The target is a type II toxin-antitoxin system PemK/MazF family toxin from Eubacteriales.

Target sequence: MIMIEQGDMLRVGGIQYPVIVVSNNFFNQSGKVIACPIVKNAIEGPLHIKLKDSSVEGIVLCEQVKYLDLKARHYSKLTSTHYFDIMDISDAVMAIFDYQQL

Starting minibinder sequence: DEAKIERYLQLIRLRYRAIHSRRLAEKLLKKMEEKGADEKDIKELKAIIVYFENYAEQVEEMEKKTGNVDEEEFEKIEKEIDSLQDIVDEIMKQ

This is the structural model for those sequences.
Amino acid sequence: MIMIEQGDMLRVGGIQYPVIVVSNNFFNQSGKVIACPIVKNAIEGPLHIKLKDSSVEGIVLCEQVKYLDLKARHYSKLTSTHYFDIMDISDAVMAIFDYQQL
Amino acid sequence: DEAKIERYLQLIRLRYRAIHSRRLAEKLLKKMEEKGADEKDIKELKAIIVYFENYAEQVEEMEKKTGNVDEEEFEKIEKEIDSLQDIVDEIMKQ
Repeated sequence: MIMIEQGDMLRVGGIQYPVIVVSNNFFNQSGKVIACPIVKNAIEGPLHIKLKDSSVEGIVLCEQVKYLDLKARHYSKLTSTHYFDIMDISDAVMAIFDYQQL
Repeated sequence: DEAKIERYLQLIRLRYRAIHSRRLAEKLLKKMEEKGADEKDIKELKAIIVYFENYAEQVEEMEKKTGNVDEEEFEKIEKEIDSLQDIVDEIMKQ
């Protein structure tokens, strides 16, 4: 069984855009992932990250996290992203959830 | 005020970049020490780790000054972290 890893870019059945897996490899062992869409155009912002030096072109929408059950869906792996690029995307998602003590 | 919110998010992202880049560099250093890598590279990586640590602290202090971000200081730290990440990437390719 091929394991899906953090930073993998996937095409998933029923979803019209590619996604990038943001969830870590331990979480992904369940066959479920949390991923963000890759779109061709987006308004500039701190949560919209343009992919660099990738065979998959686009902008990652870090605020549009999606839970996907890959055991229930057909999917294919397109490529993986460079580790500093997936770090940047993960950091953007984490910034939304940064704990703020009131 | 949307600009202030966006800049605050950028600061949080930069803090995470510094923290996570430090952790990656520490793991790389551990592997290099186990393999007996060149002492010059080990010394350089140790210095880079300290820089990431100091920048994470500097960004955290900037976060506390909500709304009063020194743009020049932010851009300088961002460029320095970019440069340090490039060096780490070069070392990892060896």

None of these binders has been made or tested, and every structure and binding outcome is a computed prediction.

## Step 1: L24F

The binder's Leu24, in helix 1, rests against the target's Tyr83 and Met87. What does the substitution L24F do?

Predicted affinity increases greatly, and this design becomes the baseline for further substitutions. Phe24 keeps both contacts and also reaches the target's Phe84. The larger, flat ring probably covers this aromatic, hydrophobic patch more fully than leucine can.

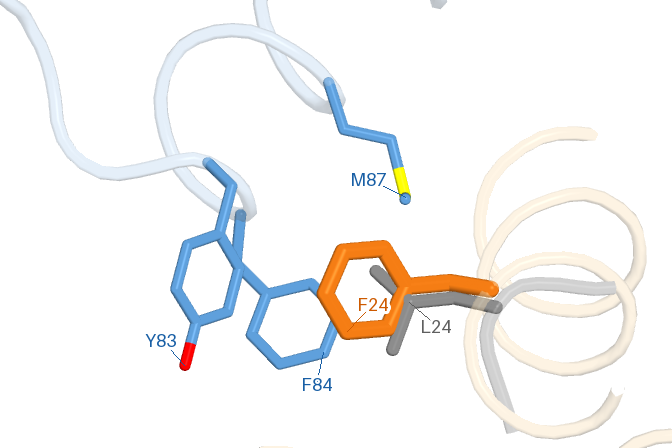
L24F is shown with the old side chain in gray, the new one in orange, and the target's Tyr83, Phe84 and Met87 in blue. Dashes in these pictures mark polar contacts in a single prediction; the text follows the consensus of the predictions, so the two can differ.

## Step 2: Q85I

In binder helix 3, Gln85 lies against the target's Phe84. How does Q85I compare with the baseline?

It comes out far behind in the prediction and is dropped. Ile85 still touches Phe84, but binder Phe24 loses target Met87, and binder Asp89 loses its hydrogen bond to target Tyr83. A new salt bridge from binder Arg17 to target Asp88 and less repulsion between binder Glu63 and target Asp98 apparently do not compensate. The short, branched side chain may shift how the helices sit.

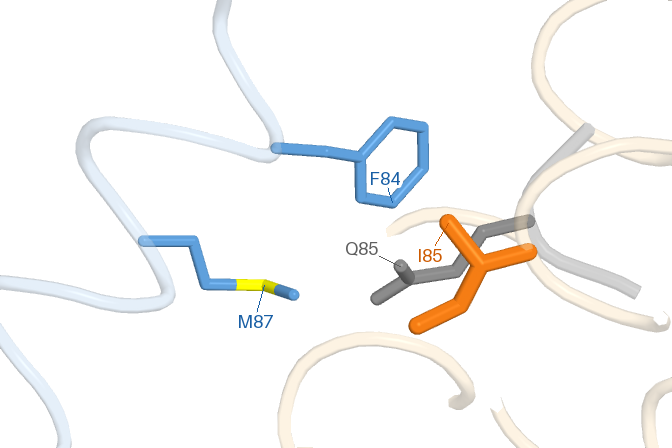
Q85I is shown beside the target's Phe84 and Met87.

## Step 3: R13D

Arg13, in binder helix 1, hydrogen-bonds to the backbone of target Pro46, touches Ile49 and Ala92, and forms a salt bridge with Asp88. What follows from R13D?

Predicted affinity is much lower, so Arg13 stays. The variant cannot be placed reliably on the target, leaving no contacts to inspect. Aspartate probably gives up the hydrogen bond while bringing a negative charge near the target's Asp88.

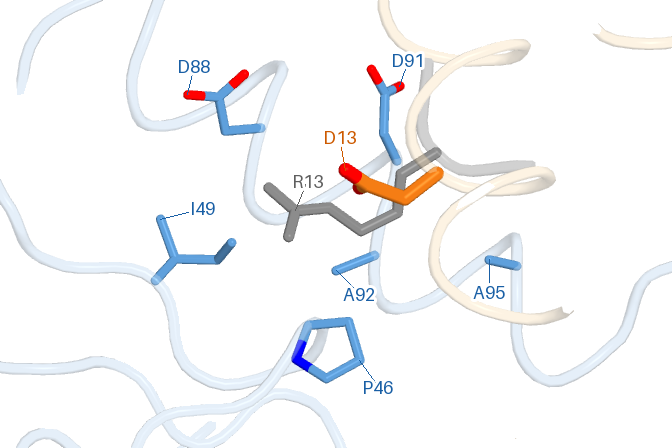
R13D appears among target residues including Pro46, Ile49, Asp88 and Ala92.

## Step 4: Y8L and Y16N

Along binder helix 1, Tyr8 hydrogen-bonds to target Gln100. The binder's Tyr16 lies across target Asp91, Met94, Ala95 and Asp98, hydrogen-bonding to the last. How do Y8L and Y16N fare together?

Predicted affinity decreases sharply, and neither is kept. No dependable bound arrangement emerges. Losing the broad ring of Tyr16 is a plausible cause, but its effect cannot be separated from that of losing Tyr8.

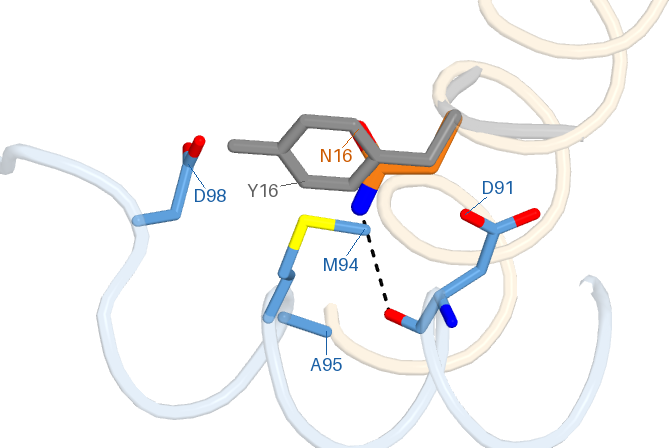
Y16N is shown with the target's Asp91, Met94, Ala95 and Asp98.

## Step 5: I87T

The binder's Ile87, in helix 3, makes no lasting contact with the target. What is the effect of I87T?

Predicted affinity is about the same, and the baseline keeps isoleucine. Thr87 has no consistent partner on the target either, which likely explains why a smaller, more polar side chain matters little here.

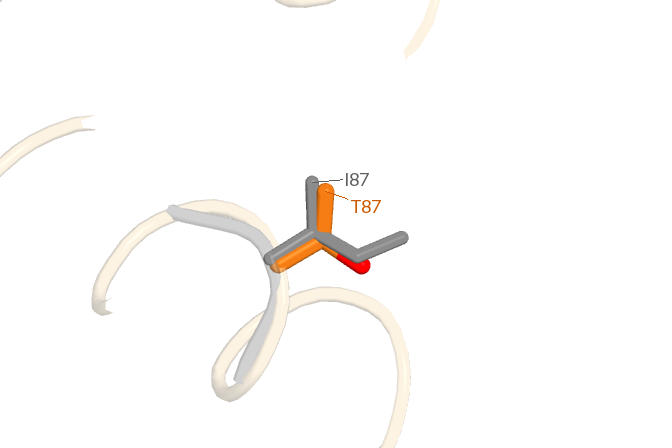
I87T is shown with no target residue near enough to draw.

## Step 6: L9F and I12F

In binder helix 1, Leu9 touches the target's Pro46, Leu47 and Ala95, while Ile12 meets the target's Ala95 and Asp98. What happens with L9F and I12F?

The pair comes out far behind in the prediction and is discarded. Phe9 adds target Ile96 and Phe12 adds target Met94, but the target's Asp98 loses its salt bridge with binder Arg15 and its hydrogen bond with binder Tyr16. Binder Tyr8 also switches from target Gln100 to the backbone of Ala95. One or both rings may wedge the polar partners apart.

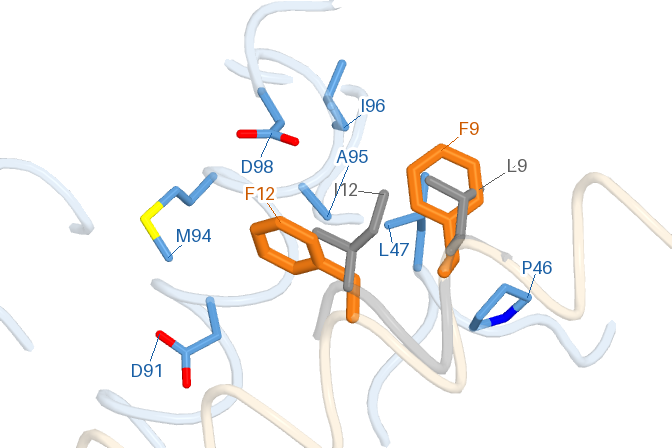
L9F and I12F are drawn with target residues including Pro46, Met94, Ile96 and Asp98.

## Step 7: F24Y

The baseline's Phe24 sits against the target's Tyr83, Phe84 and Met87. How does adding a hydroxyl, through F24Y, affect the prediction?

Predicted affinity is far lower, and phenylalanine remains. Tyr24 touches both aromatic residues but no longer Met87. That change alone hardly explains so large an effect; the hydroxyl may be costly to bury in a nonpolar patch.

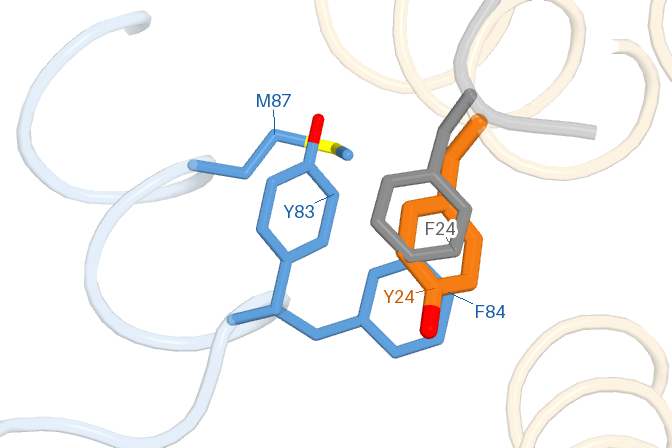
F24Y is shown against the target's Tyr83, Phe84 and Met87.

## Step 8: R13I

Binder Arg13 makes polar links to the target's Pro46 backbone and Asp88, and touches its Ile49 and Ala92. Where does R13I leave the design?

It comes out far behind the baseline in the prediction and is set aside. Ile13 touches Pro46 and Ala92 but makes neither polar link. Binder Tyr8, Val88 and Asp89 also lose contacts, although Gln10 gains one with target Pro46. The position seems to need a long hydrogen-bond donor as well as nonpolar bulk.

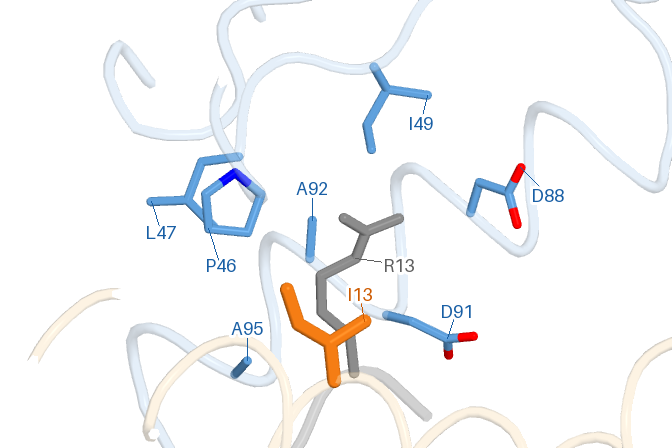
R13I appears with target residues including Pro46, Ile49, Asp88 and Ala92.

## Step 9: R13K and S21T

In binder helix 1, Arg13 spans target Pro46 and Asp88, while Ser21 only grazes target Phe84 and Met87. What comes of combining R13K and S21T?

Predicted affinity increases, and both substitutions enter the baseline. Lys13 keeps the backbone hydrogen bond and rests on target Pro46 and Ala92, without the Ile49 contact or Asp88 salt bridge. Thr21 settles against target Phe84, as does binder Asp89, and binder Gln10 reaches target Pro46. Lysine plausibly preserves the needed donor while threonine's methyl adds packing, but neither can be credited alone.

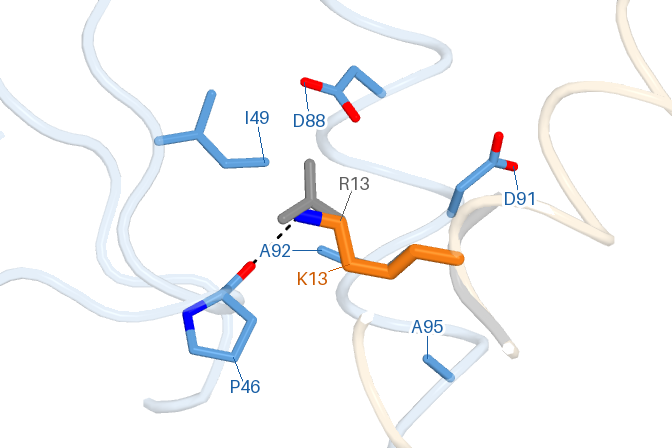
R13K is shown near target residues including Pro46, Asp88 and Ala92.

## Step 10: R17K and D89E

Binder Arg17, in helix 1, pairs with target Asp88 and hydrogen-bonds through its own backbone to target Asp91. Binder Asp89, in helix 3, hydrogen-bonds to the target's His82 and Tyr83 and touches its Tyr83 and Phe84. What do R17K and D89E do together?

Predicted affinity is lower, so the baseline stands. Lys17 retains both interactions, whereas Glu89 contacts His82 and Phe84 but loses Tyr83. Binder Gln10 and Val88 lose contacts too. Glutamate may be too long for this site, though the paired change leaves the cause uncertain.

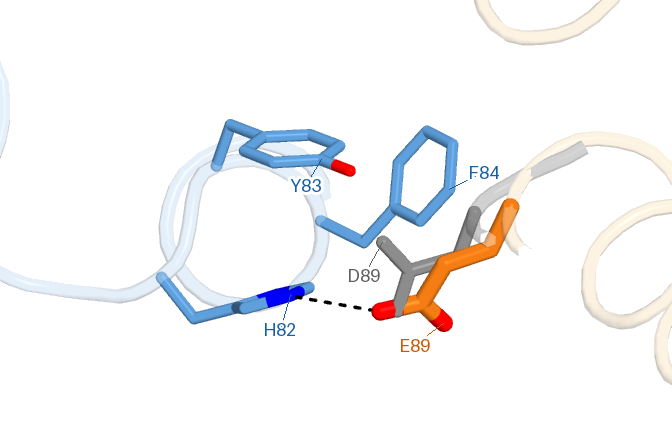
D89E is drawn beside the target's His82, Tyr83 and Phe84.

## Step 11: T21Y

The binder's Thr21 rests on target Phe84. How does the design respond to T21Y?

Predicted affinity decreases steeply, and threonine is retained. Tyr21 contacts target Met87 in place of Phe84. Binder Lys13 and Arg17 pick up new packing, but target Asp91 loses its contact with binder Tyr16 and its hydrogen bond to the Arg17 backbone. The ring is probably too large to fit without displacing helix 1.

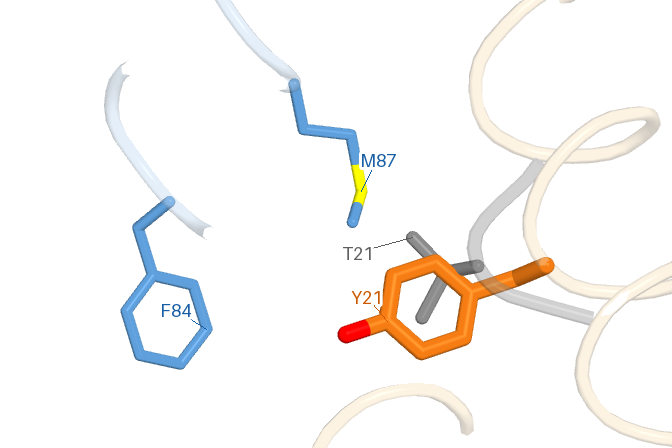
T21Y is shown with the target's Phe84 and Met87.

## Step 12: Y16K

Binder Tyr16 covers the target's Asp91, Met94, Ala95 and Asp98, with a hydrogen bond to Asp98. What does Y16K do near these two acidic residues?

The variant comes out far behind in the prediction and is not kept. Its position on the target is too uncertain to assign contacts. This single substitution shows that Tyr16 matters in itself, presumably because a positive charge cannot replace the ring's packing and well-placed hydroxyl.

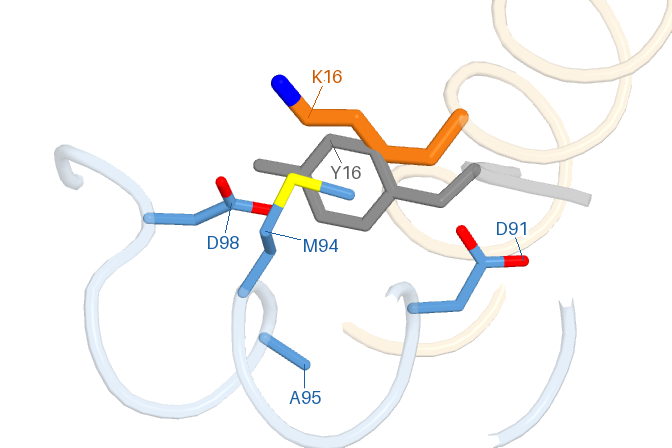
Y16K appears alongside the target's Asp91, Met94, Ala95 and Asp98.

## Step 13: I12W

The binder's Ile12 lies against target Ala95 and Asp98. What is the result of I12W?

Predicted affinity is much lower, and Ile12 stays. The prediction settles on no trustworthy complex. Together with step 6, this suggests that position 12 has too little room for an aromatic ring.

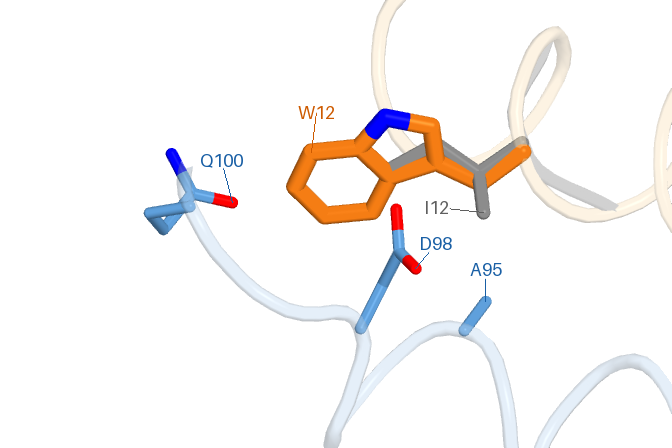
I12W is shown near the target's Ala95, Asp98 and Gln100.

## Step 14: R17Q

Binder Arg17 has a salt bridge to target Asp88 and a hydrogen bond from its backbone to target Asp91. What changes with the neutral side chain of R17Q?

Predicted affinity is essentially unchanged, and the baseline keeps arginine. Gln17 preserves the backbone hydrogen bond, while binder Lys13 takes over the salt bridge with Asp88. That handover probably makes the charge at position 17 dispensable.

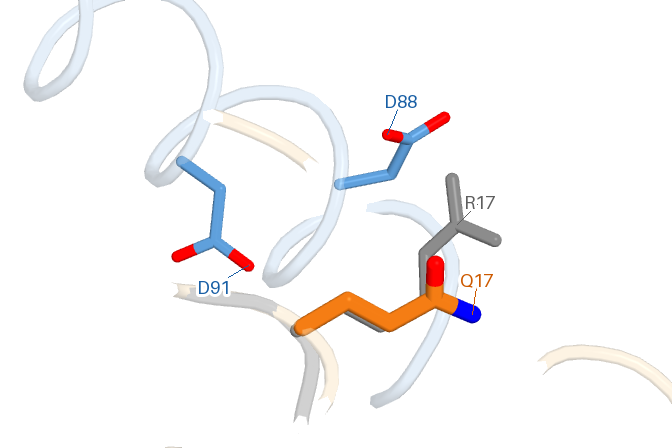
R17Q is drawn with the target's Asp88 and Asp91.

## Step 15: F24W

In the present baseline, binder Phe24 touches target Tyr83 and Phe84. How does F24W compare?

Tryptophan comes out far behind in the prediction and is dropped. Trp24 keeps Tyr83 but exchanges Phe84 for target Met87. Binder Val88 also loses target Phe84, Asp89 loses its hydrogen bond to target His82, and Gln10 leaves target Pro46. The double ring may crowd helix 3 away from the target.

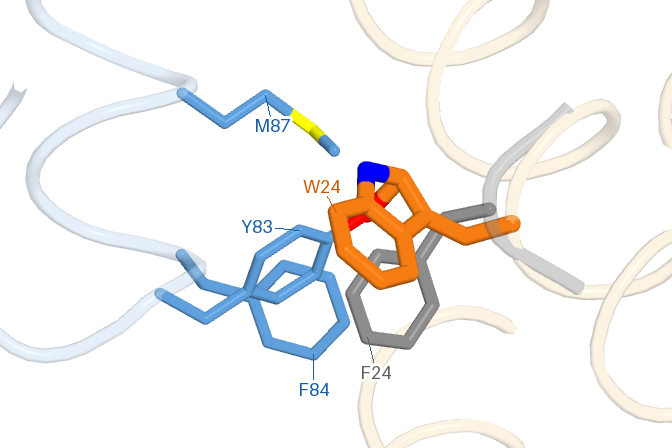
F24W is shown beside the target's Tyr83, Phe84 and Met87.

## Step 16: M92W

Near the end of binder helix 3, Met92 leans on target Tyr83. What does M92W bring?

Predicted affinity decreases, so methionine remains. Trp92 still meets Tyr83, and binder Lys93 gains target His82. However, binder Thr21 and Val88 both come off target Phe84, and Gln10 leaves target Pro46. The rigid ring seems to disturb nearby packing without finding another partner of its own.

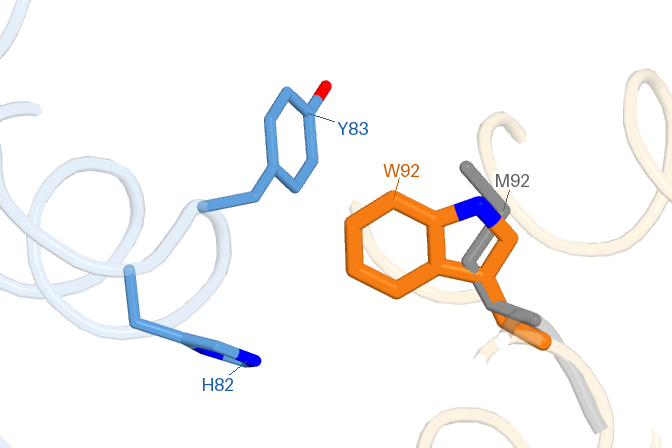
M92W appears next to the target's His82 and Tyr83.

## Step 17: Q85R

Gln85, in binder helix 3, still touches target Phe84. How does Q85R fare?

Predicted affinity is higher, and the substitution joins the baseline. Arg85 keeps the Phe84 contact and adds a salt bridge to target Asp88, while binder Gln10 loses target Pro46. Unlike the isoleucine of step 2, arginine can lay a flexible stem along the ring and reach the acid with its charged tip, which likely explains the gain.

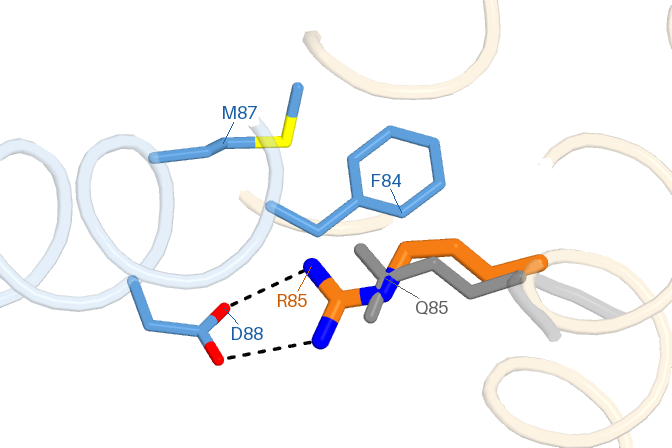
Q85R is shown with the target's Phe84, Met87 and Asp88.

## The resulting design

The best design carries R13K, S21T, L24F and Q85R. Its predicted affinity is far higher than that of the starting binder, and its interface is modelled with confidence.

Final sequence: DEAKIERYLQLIKLRYRAIHTRRFAEKLLKKMEEKGADEKDIKELKAIIVYFENYAEQVEEMEKKTGNVDEEEFEKIEKEIDSLRDIVDEIMKQ

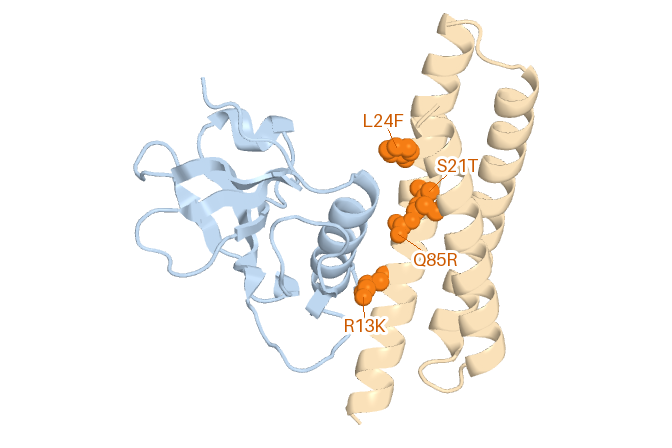
The whole final complex is shown with the target in pale blue, the binder in pale orange, and side chains that differ from the start as orange spheres.

## What the predictions favor

Around the target's Tyr83 and Phe84, the predictions favor closely sized packing. Binder position 24 does best with phenylalanine, well ahead of leucine, tyrosine and tryptophan. It is supported by the binder's small Thr21, nonpolar Val88 and Met92, and Asp89, which hydrogen-bonds to target His82 and Tyr83. At binder position 85, the preference is for a long, positive side chain that reaches target Asp88.

Along binder helix 1, the predictions favor aliphatic Leu9 and Ile12 against target Ala95, and lysine or arginine at position 13 to donate a hydrogen bond to the target's Pro46 backbone. Binder Tyr16 supplies both a broad ring and a hydrogen bond to target Asp98. Binder Arg15 and His20 engage target Asp98 and Asp91 respectively, though no step varies them. Binder position 17 tolerates glutamine, and position 87 threonine.

The predictions argue against acidic or short hydrophobic residues at binder position 13, isoleucine at 85, and removing the ring at 16. They also disfavor bulky aromatics at 12, 21 and 92, where extra size appears to cost contacts that the neighboring residues already make.